Interviewer: The target is an MTH1187 family thiamine-binding protein from a Gemmatimonadota bacterium.

Target sequence: MLFNVTMIPIGAGDNLTEPIAAVVRRIADSGLSYQLTGTSTLIEGEWREVMPLLEACVNELAERHPRVYASITIDHHPGKTDRIREAVQNVEEALGREVRTEP

Starting nanobody, numbered sequentially along the chain: EVQLAESGGGLVEPGGSLRLSCAASGRIFFIYYMGWGRQAPGKQRELVATIFFDGFIIYVDSVKGRFTISRDNAKNTVYLQMNSLKPEDTAVYYCNAIFVTPGGGYYESWGQGTQVTVSS

Predicted complex (target, then binder):
């Protein structure tokens, strides 16, 4: 499953950079495949792996903020995981195993 | 620096209408939400209406059906149409936003406020 996640801590301060960086650090430390975009975080994993992580992130923000808004969008393609990574690996293997010599 | 400019407050009779607007200006990379809070005398500030980047809208129960929030993304402007106004709506209304700057800093900002008074 591919999760596109935005979390917005609301109501406790004017500088939010450090709380948001702490959430990103938790995601990074999880070992799940992730990528920061300019406005969100992409996480690839299974429901049972990602949703407890997101709950922990929400709870961490809620310790210092009276309100947390989270937007989560999921693209689920059963039987297909890491397809972009697999496609790159397959091309790399083909290029590395192809013999470029010709008589 | 990001600035929030409110307008549209005033004195109105019960049952009347007002339309507030708020424009965000300055160095903004992305706005995560814009909205309105209010603070009545002797009370804590409360969020009244919020529109998020994904189009989701939240109202406090006391204004549902009477207030409508909308936005113009091209102008970084949010509006609050307030209908069927009651004396208990009397408050200073503050524009509120959460945004990120081009330098990557994340901030919550509040405007100066505009007075809304509902009395006969």
């Amino acid at each position: 499953m591919l999760f596109n996640v935005t979390m917005i801590p609301i109501g406790a301060g004017d500088n939010l950079t450090e709380p948001i960086a702490a959430v990103v650090r938790r995601i990074a430390d999880s070992g799940l495949s992730y990528q920061l975009t300019g406005t969100s975080t992409l996480i690839e994993g299974e429901w049972r792996e990602v949703m407890p992580l997101l709950e922990a992130c929400v709870n961490e923000l809620a310790e210092r903020h009276p309100r947390v808004y989270a937007s989560i969008t999921i693209d689920h393609h059963p039987g297909k995981t890491d397809r972009i990574r697999e496609a790159v690996q397959n091309v790399e293997e083909a290029l590395g195993r192809e013999v470029r010599t010709e008589p | 620096e990001v600035q929030l400019a409110e307008s549209g407050g005033g004195l109105v009779e019960p049952g009347g209408s007002l339309r507030l607007s708020c424009a965000a200006s300055g160095r903004i990379f992305f706005i995560y939400y814009m909205g309105w809070g209010r603070q009545a005398p002797g009370k804590q500030r409360e969020l009244v209406a919020t529109i998020f980047f994904d189009g989701f809208i939240i109202y406090v129960d006391s204004v549902k059906g009477r207030f409508t929030i909308s936005r113009d993304n091209a102008k970084n402007t949010v509006y609050l149409q307030m209908n069927s106004l009651k004396p208990e709506d009397t408050a200073v209304y503050y524009c509120n936003a959460i945004f990120v700057t081009p330098g990557g800093g994340y901030y919550e900002s509040w405007g100066q406020g505009t007075q809304v008074t509902v009395s006969s």

Designer: Every structure and binding effect here is a computed prediction, not a measurement.

Interviewer: The first trial changes the binder's isoleucine 58 to aspartate, in CDR2. What does the isoleucine touch?

Designer: It only grazes the target's Arg67. The edited design scores above the start and becomes the reference, our running best. Asp58 forms a salt bridge with Arg67, and that charge pairing probably outweighs the loss of a contact between the binder's Leu47 and the same arginine.

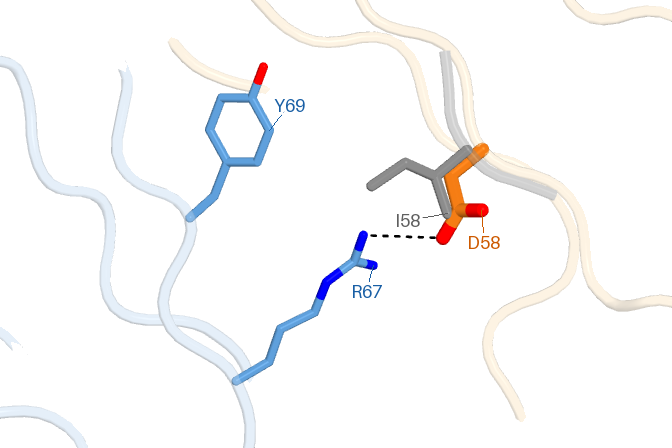
Isoleucine 58 to aspartate near the target's Arg67 and Tyr69, with the old side chain gray, the new one orange and target residues blue. Here and below, any dashes link polar atoms that lie close in one sampled model; the text follows the consensus of the predictions, so the two can differ.

Interviewer: What about isoleucine 98 to valine with proline 102 to valine, both in CDR3?

Designer: Ile98 rests against the target's Ile8, Ile10 and Leu16, while Pro102 has no stable contact. The pair scores level with the reference and is not kept. The shorter Val98 loses Ile10 but holds the other two, which may be enough, and Val102 finds no partner.

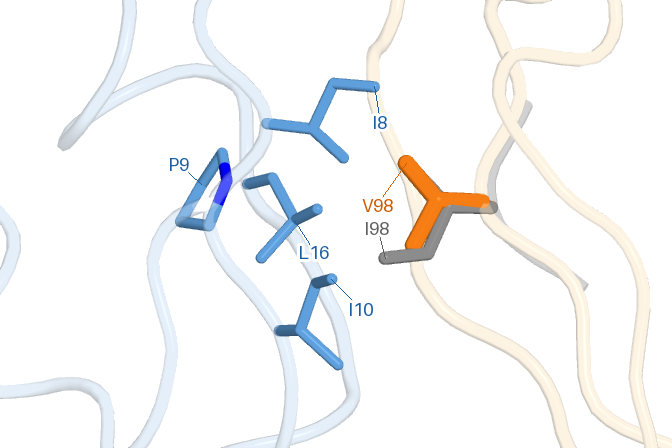
Isoleucine 98 to valine, with the target's Ile8, Pro9, Ile10 and Leu16.

Interviewer: How does phenylalanine 56 to arginine fare, in CDR2?

Designer: Phe56 lies against the target's Tyr69, and its replacement scores below the reference. Arg56 still meets Tyr69, but the binder's Phe52 loses the target's Ile8. A ring may suit the tyrosine better than a flexible, charged chain does.

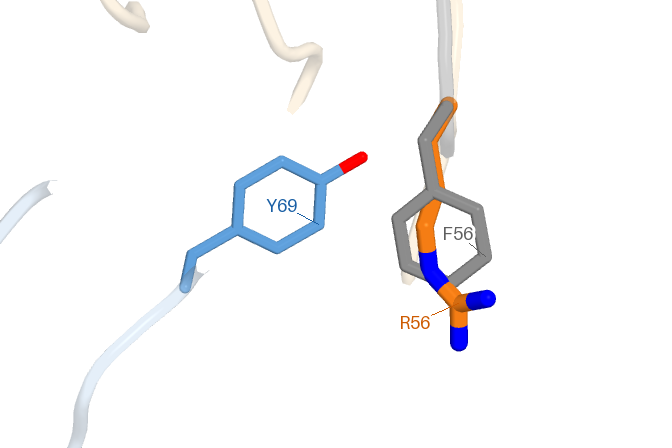
Phenylalanine 56 to arginine, beside the target's Tyr69.

Interviewer: And valine 100 to lysine together with glycine 105 to aspartate, in CDR3?

Designer: Val100 has no lasting contact, and Gly105 just brushes the target's Thr17. This design scores above the reference and takes its place, so both edits carry forward. Lys100 hydrogen-bonds to the backbone of the target's Gly38, and Asp105 to Thr17. Giving these polar groups partners plausibly helps, though the credit cannot be divided between the edits.

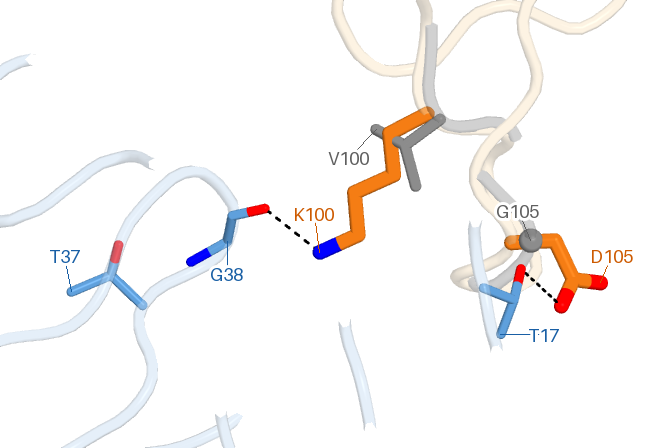
Valine 100 to lysine and glycine 105 to aspartate, with the target's Thr17, Thr37 and Gly38.

Interviewer: What happens with isoleucine 57 to leucine, in CDR2?

Designer: Ile57 makes no steady contact with the target. The edit scores about even, and the reference stays. Leu57 makes none either, so this conservative swap probably leaves the interface alone.

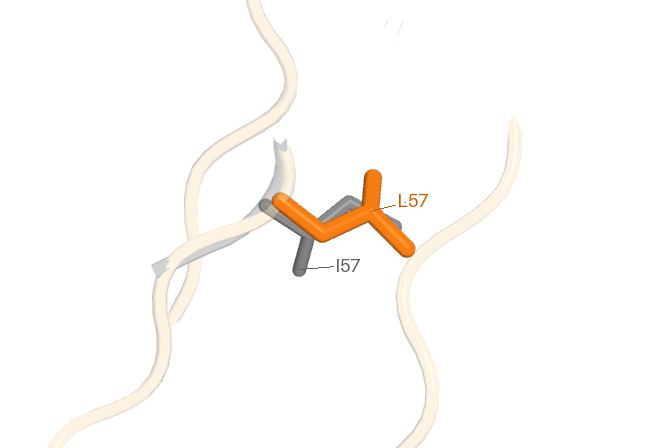
Isoleucine 57 to leucine, with no target residue near enough to draw.

Interviewer: Take phenylalanine 56 to tyrosine with aspartate 58 to glutamate.

Designer: Phe56 contacts the target's Tyr69, and Asp58 pairs with its Arg67. The result scores on a par with the reference, so neither edit is adopted. Tyr56 and Glu58 keep those same contacts, presumably because the ring and the negative charge both survive.

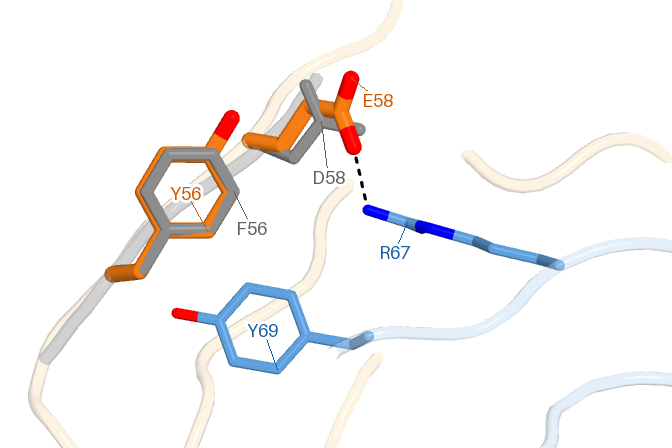
Phenylalanine 56 to tyrosine and aspartate 58 to glutamate, with the target's Arg67 and Tyr69.

Interviewer: And aspartate 58 to glutamate alone?

Designer: Starting from the same salt bridge to the target's Arg67, it also scores about level and is set aside. Glu58 maintains the bridge, suggesting that charge matters more here than exact length. It also implies that Tyr56 was roughly neutral in the previous trial.

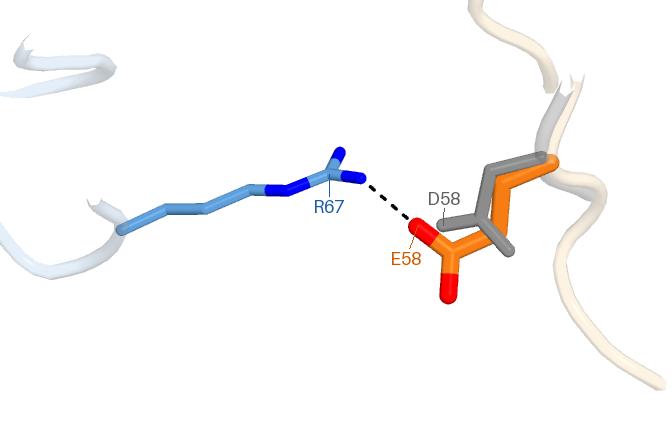
Aspartate 58 to glutamate, facing the target's Arg67.

Interviewer: What does aspartate 54 to glutamine do, in CDR2?

Designer: Asp54 hydrogen-bonds to the target's Tyr69 and Ser71 and also nestles against the tyrosine. With glutamine, the design scores below the reference. Gln54 keeps only the bond to Ser71, and the binder's Phe53 loses touch with that serine. A short carboxylate seems better placed to serve both hydroxyls than a longer, neutral amide.

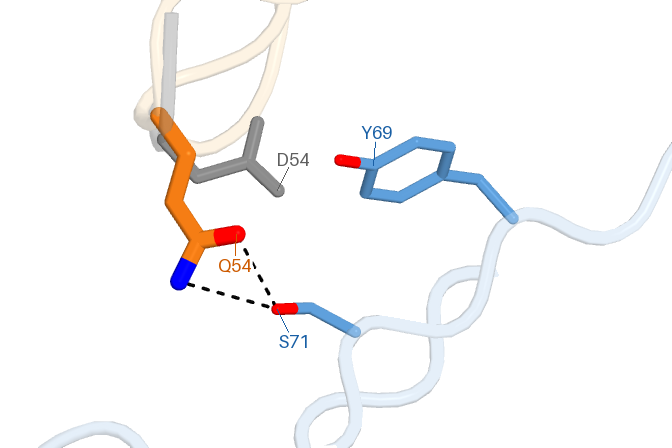
Aspartate 54 to glutamine, with the target's Tyr69 and Ser71.

Interviewer: Now tyrosine 33 to leucine, in CDR1, with aspartate 54 to methionine?

Designer: Tyr33 sits against the target's Ile10, and Asp54 bonds to its Tyr69 and Ser71. Together the edits score below the reference. Leu33 retains Ile10, but Met54 merely skims Tyr69, Ser71 and Thr73. The binder's Phe53 trades the target's Ile8 for Tyr69, which Phe56 no longer touches. The lost hydrogen bonds are a likely cause, but leucine's share is unknown.

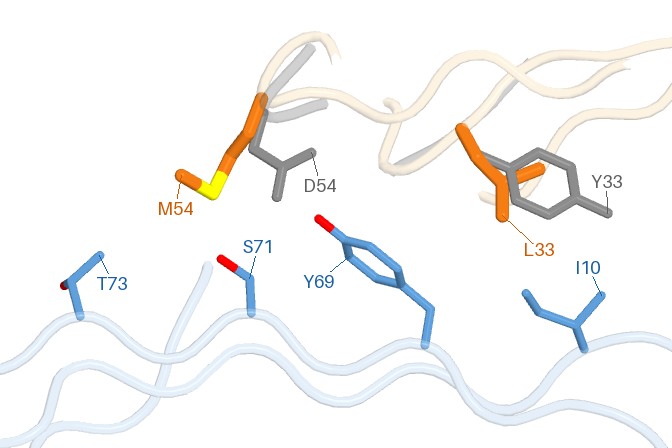
Aspartate 54 to methionine and tyrosine 33 to leucine, with the target's Ile10, Tyr69, Ser71 and Thr73.

Interviewer: How about tyrosine 33 to methionine?

Designer: Tyr33's only partner is the target's Ile10. The methionine version scores above the reference and becomes the new one. Met33 touches the same isoleucine, so the contacts do not explain the gain. A flexible nonpolar chain may simply fit there more comfortably.

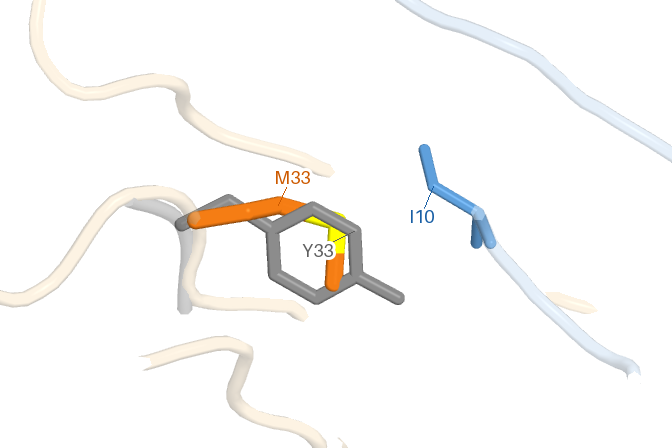
Tyrosine 33 to methionine, beside the target's Ile10.

Interviewer: What follows from phenylalanine 53 to leucine, in CDR2, with proline 102 to isoleucine?

Designer: Phe53 covers the target's Thr6, Ile8 and Ser71, whereas Pro102 has no regular partner. Scoring below the reference, the pair is dropped. Neither new residue holds a contact. Leucine probably lacks the ring's reach across the target's strands, although the proline edit could also contribute.

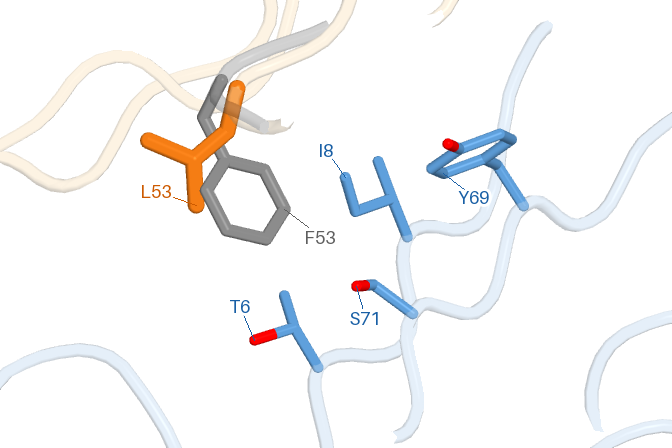
Phenylalanine 53 to leucine, with the target's Thr6, Ile8, Tyr69 and Ser71.

Interviewer: Consider aspartate 54 to arginine with glutamate 108 to phenylalanine, in CDR3.

Designer: Asp54 bonds to the target's Tyr69 and Ser71. Glu108 hydrogen-bonds to the backbone of the target's Gly11, and its own backbone bonds to that of Asp14. This combination scores below the reference. Arg54 keeps just Ser71, while Phe108 holds the Asp14 bond and meets Leu16 but gives up Gly11. The binder's Met33 also loses the target's Ile10, and Phe53 shifts from Ile8 to Tyr69. Each edit removes a hydrogen bond, so either could be responsible.

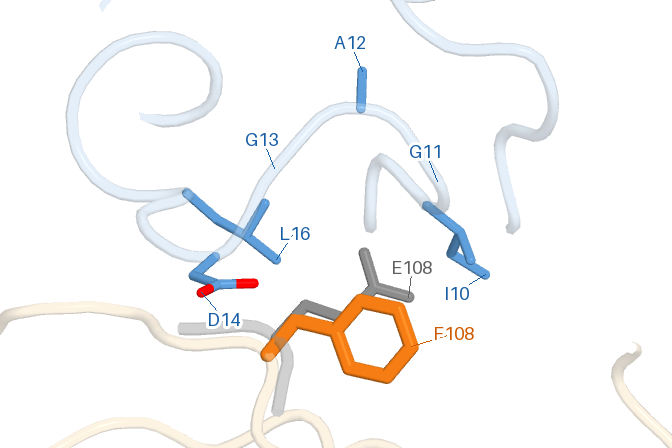
Glutamate 108 to phenylalanine, with the target's Ile10 through Asp14 and Leu16.

Interviewer: What about tyrosine 106 to lysine, in CDR3?

Designer: Tyr106 lies across the target's Leu16, Thr17 and Ile20, with backbone hydrogen bonds involving the first two. Lysine scores far below the reference. It preserves those bonds and still meets Leu16 and Ile20, losing only the packing against Thr17. That small change hardly accounts for the drop. More likely, a slim, charged chain is a poor cover for this largely hydrophobic helical patch.

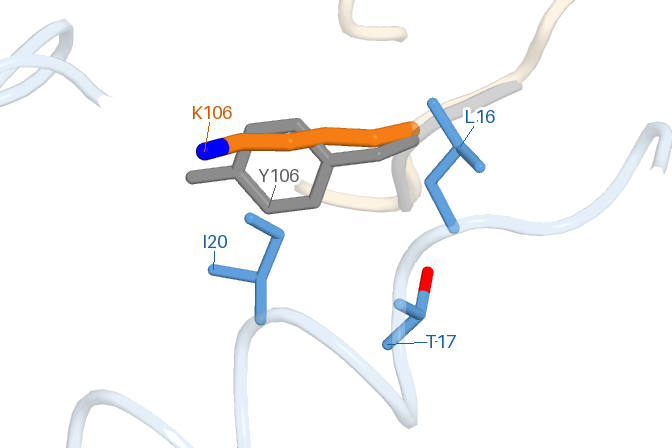
Tyrosine 106 to lysine, with the target's Leu16, Thr17 and Ile20.

Interviewer: And glycine 103 to aspartate, in the same loop?

Designer: Gly103 has no consistent contact with the target. The edit scores much the same as the reference and is not retained. Asp103 finds no stable partner, so its charge apparently adds little.

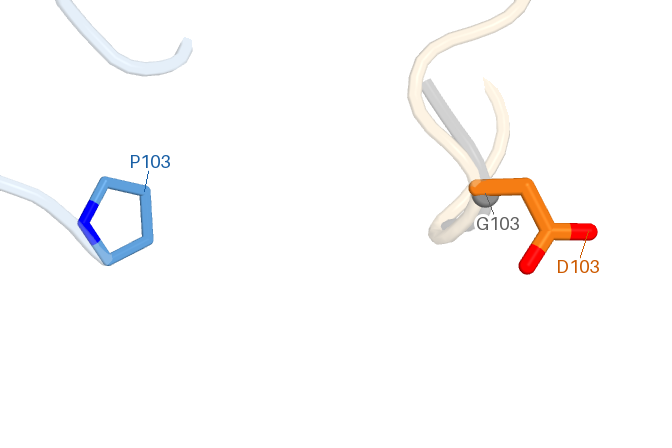
The binder's glycine 103 to aspartate, near the target's Pro103.

Interviewer: How does phenylalanine 52 to glycine, in CDR2, do with glycine 103 to arginine?

Designer: Phe52 spans the target's Ile8, Ile10, Arg67 and Tyr69, while Gly103 has no steady partner. The design scores below the reference. Gly52 scarcely reaches Tyr69, and Arg103 engages nothing. On the binder, Thr50 picks up the target's Arg67, Phe53 swaps Ile8 for Tyr69, and Asp54 stops resting against Tyr69. Removing such a well-connected ring is the probable cause, though the trial does not isolate it.

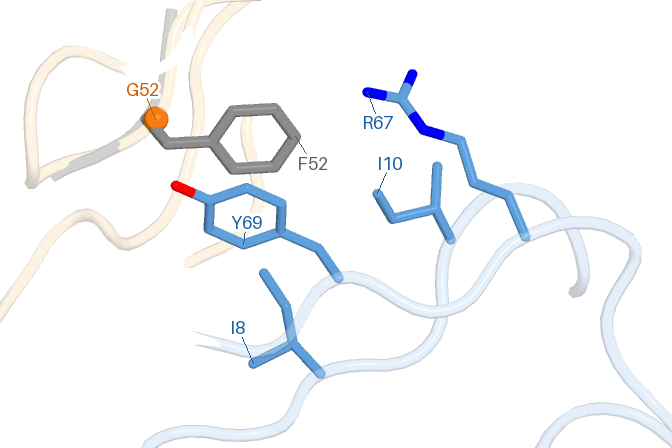
Phenylalanine 52 to glycine, with the target's Ile8, Ile10, Arg67 and Tyr69.

Interviewer: What happens with tyrosine 106 to tryptophan?

Designer: Tyr106 covers the target's Leu16, Thr17 and Ile20. Tryptophan scores below the reference, though by less than lysine does. It keeps the backbone bonds, Leu16 and Ile20, and reaches Ile8, but no longer lies against Thr17. The binder's Phe53 loses Ile8, and Glu108 gains a bond to the backbone of the target's Ala12. The binder's Tyr32 exchanges its hydrogen bond to the Thr39 backbone for one to Thr6, and meets Tyr69. The bulkier ring may suit the hydrophobic patch yet unsettle its neighbors.

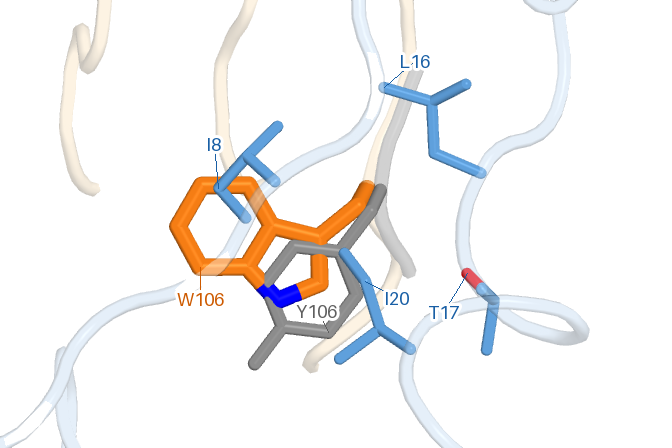
Tyrosine 106 to tryptophan, with the target's Ile8, Leu16, Thr17 and Ile20.

Interviewer: Which design is best overall?

Designer: The one carrying isoleucine 58 to aspartate, valine 100 to lysine, glycine 105 to aspartate and tyrosine 33 to methionine. It scores far above the start, and its interface is predicted with confidence.

Its sequence is: EVQLAESGGGLVEPGGSLRLSCAASGRIFFIYMMGWGRQAPGKQRELVATIFFDGFIDYVDSVKGRFTISRDNAKNTVYLQMNSLKPEDTAVYYCNAIFKTPGGDYYESWGQGTQVTVSS

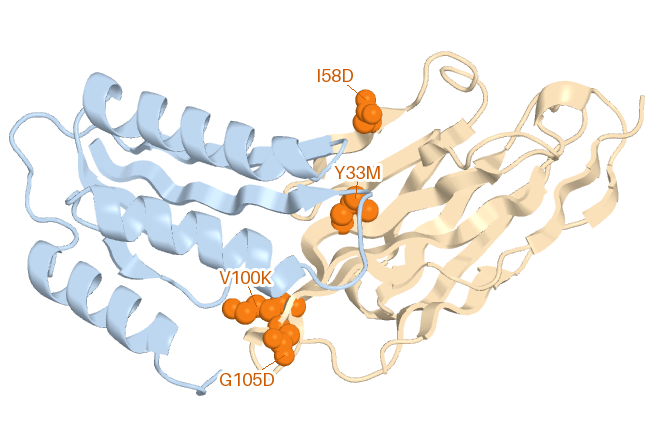
The final complex, with the target pale blue, the binder pale orange and the side chains that differ from the start as orange spheres.

Interviewer: So what does this target want from a binder?

Designer: The predictions favor a nonpolar center with well-placed polar partners around it. The binder's Phe52, Phe53, Tyr32, Met33 and Ile98 cover the strand bearing the target's Thr6, Ile8 and Ile10, with methionine preferred to tyrosine at 33. An aromatic ring at binder position 56 suits the target's Tyr69, and tyrosine is the best residue tried at 106, over the target's Leu16 and Ile20.

Among polar positions, they favor aspartate at 54 for the target's Tyr69 and Ser71, and either acidic residue at 58 for its Arg67. Lys100 and Asp105 help as a pair, reaching the target's Gly38 and Thr17, while the binder's Glu108 holds the loop at Gly11 and Asp14.

They disfavor positive charge at binder positions 56 and 106, extra bulk at 106, longer side chains at 54 and, less certainly, losing the rings at 52 and 53. Edits at 57, 102 and 103, which make no steady contact, show no predicted benefit.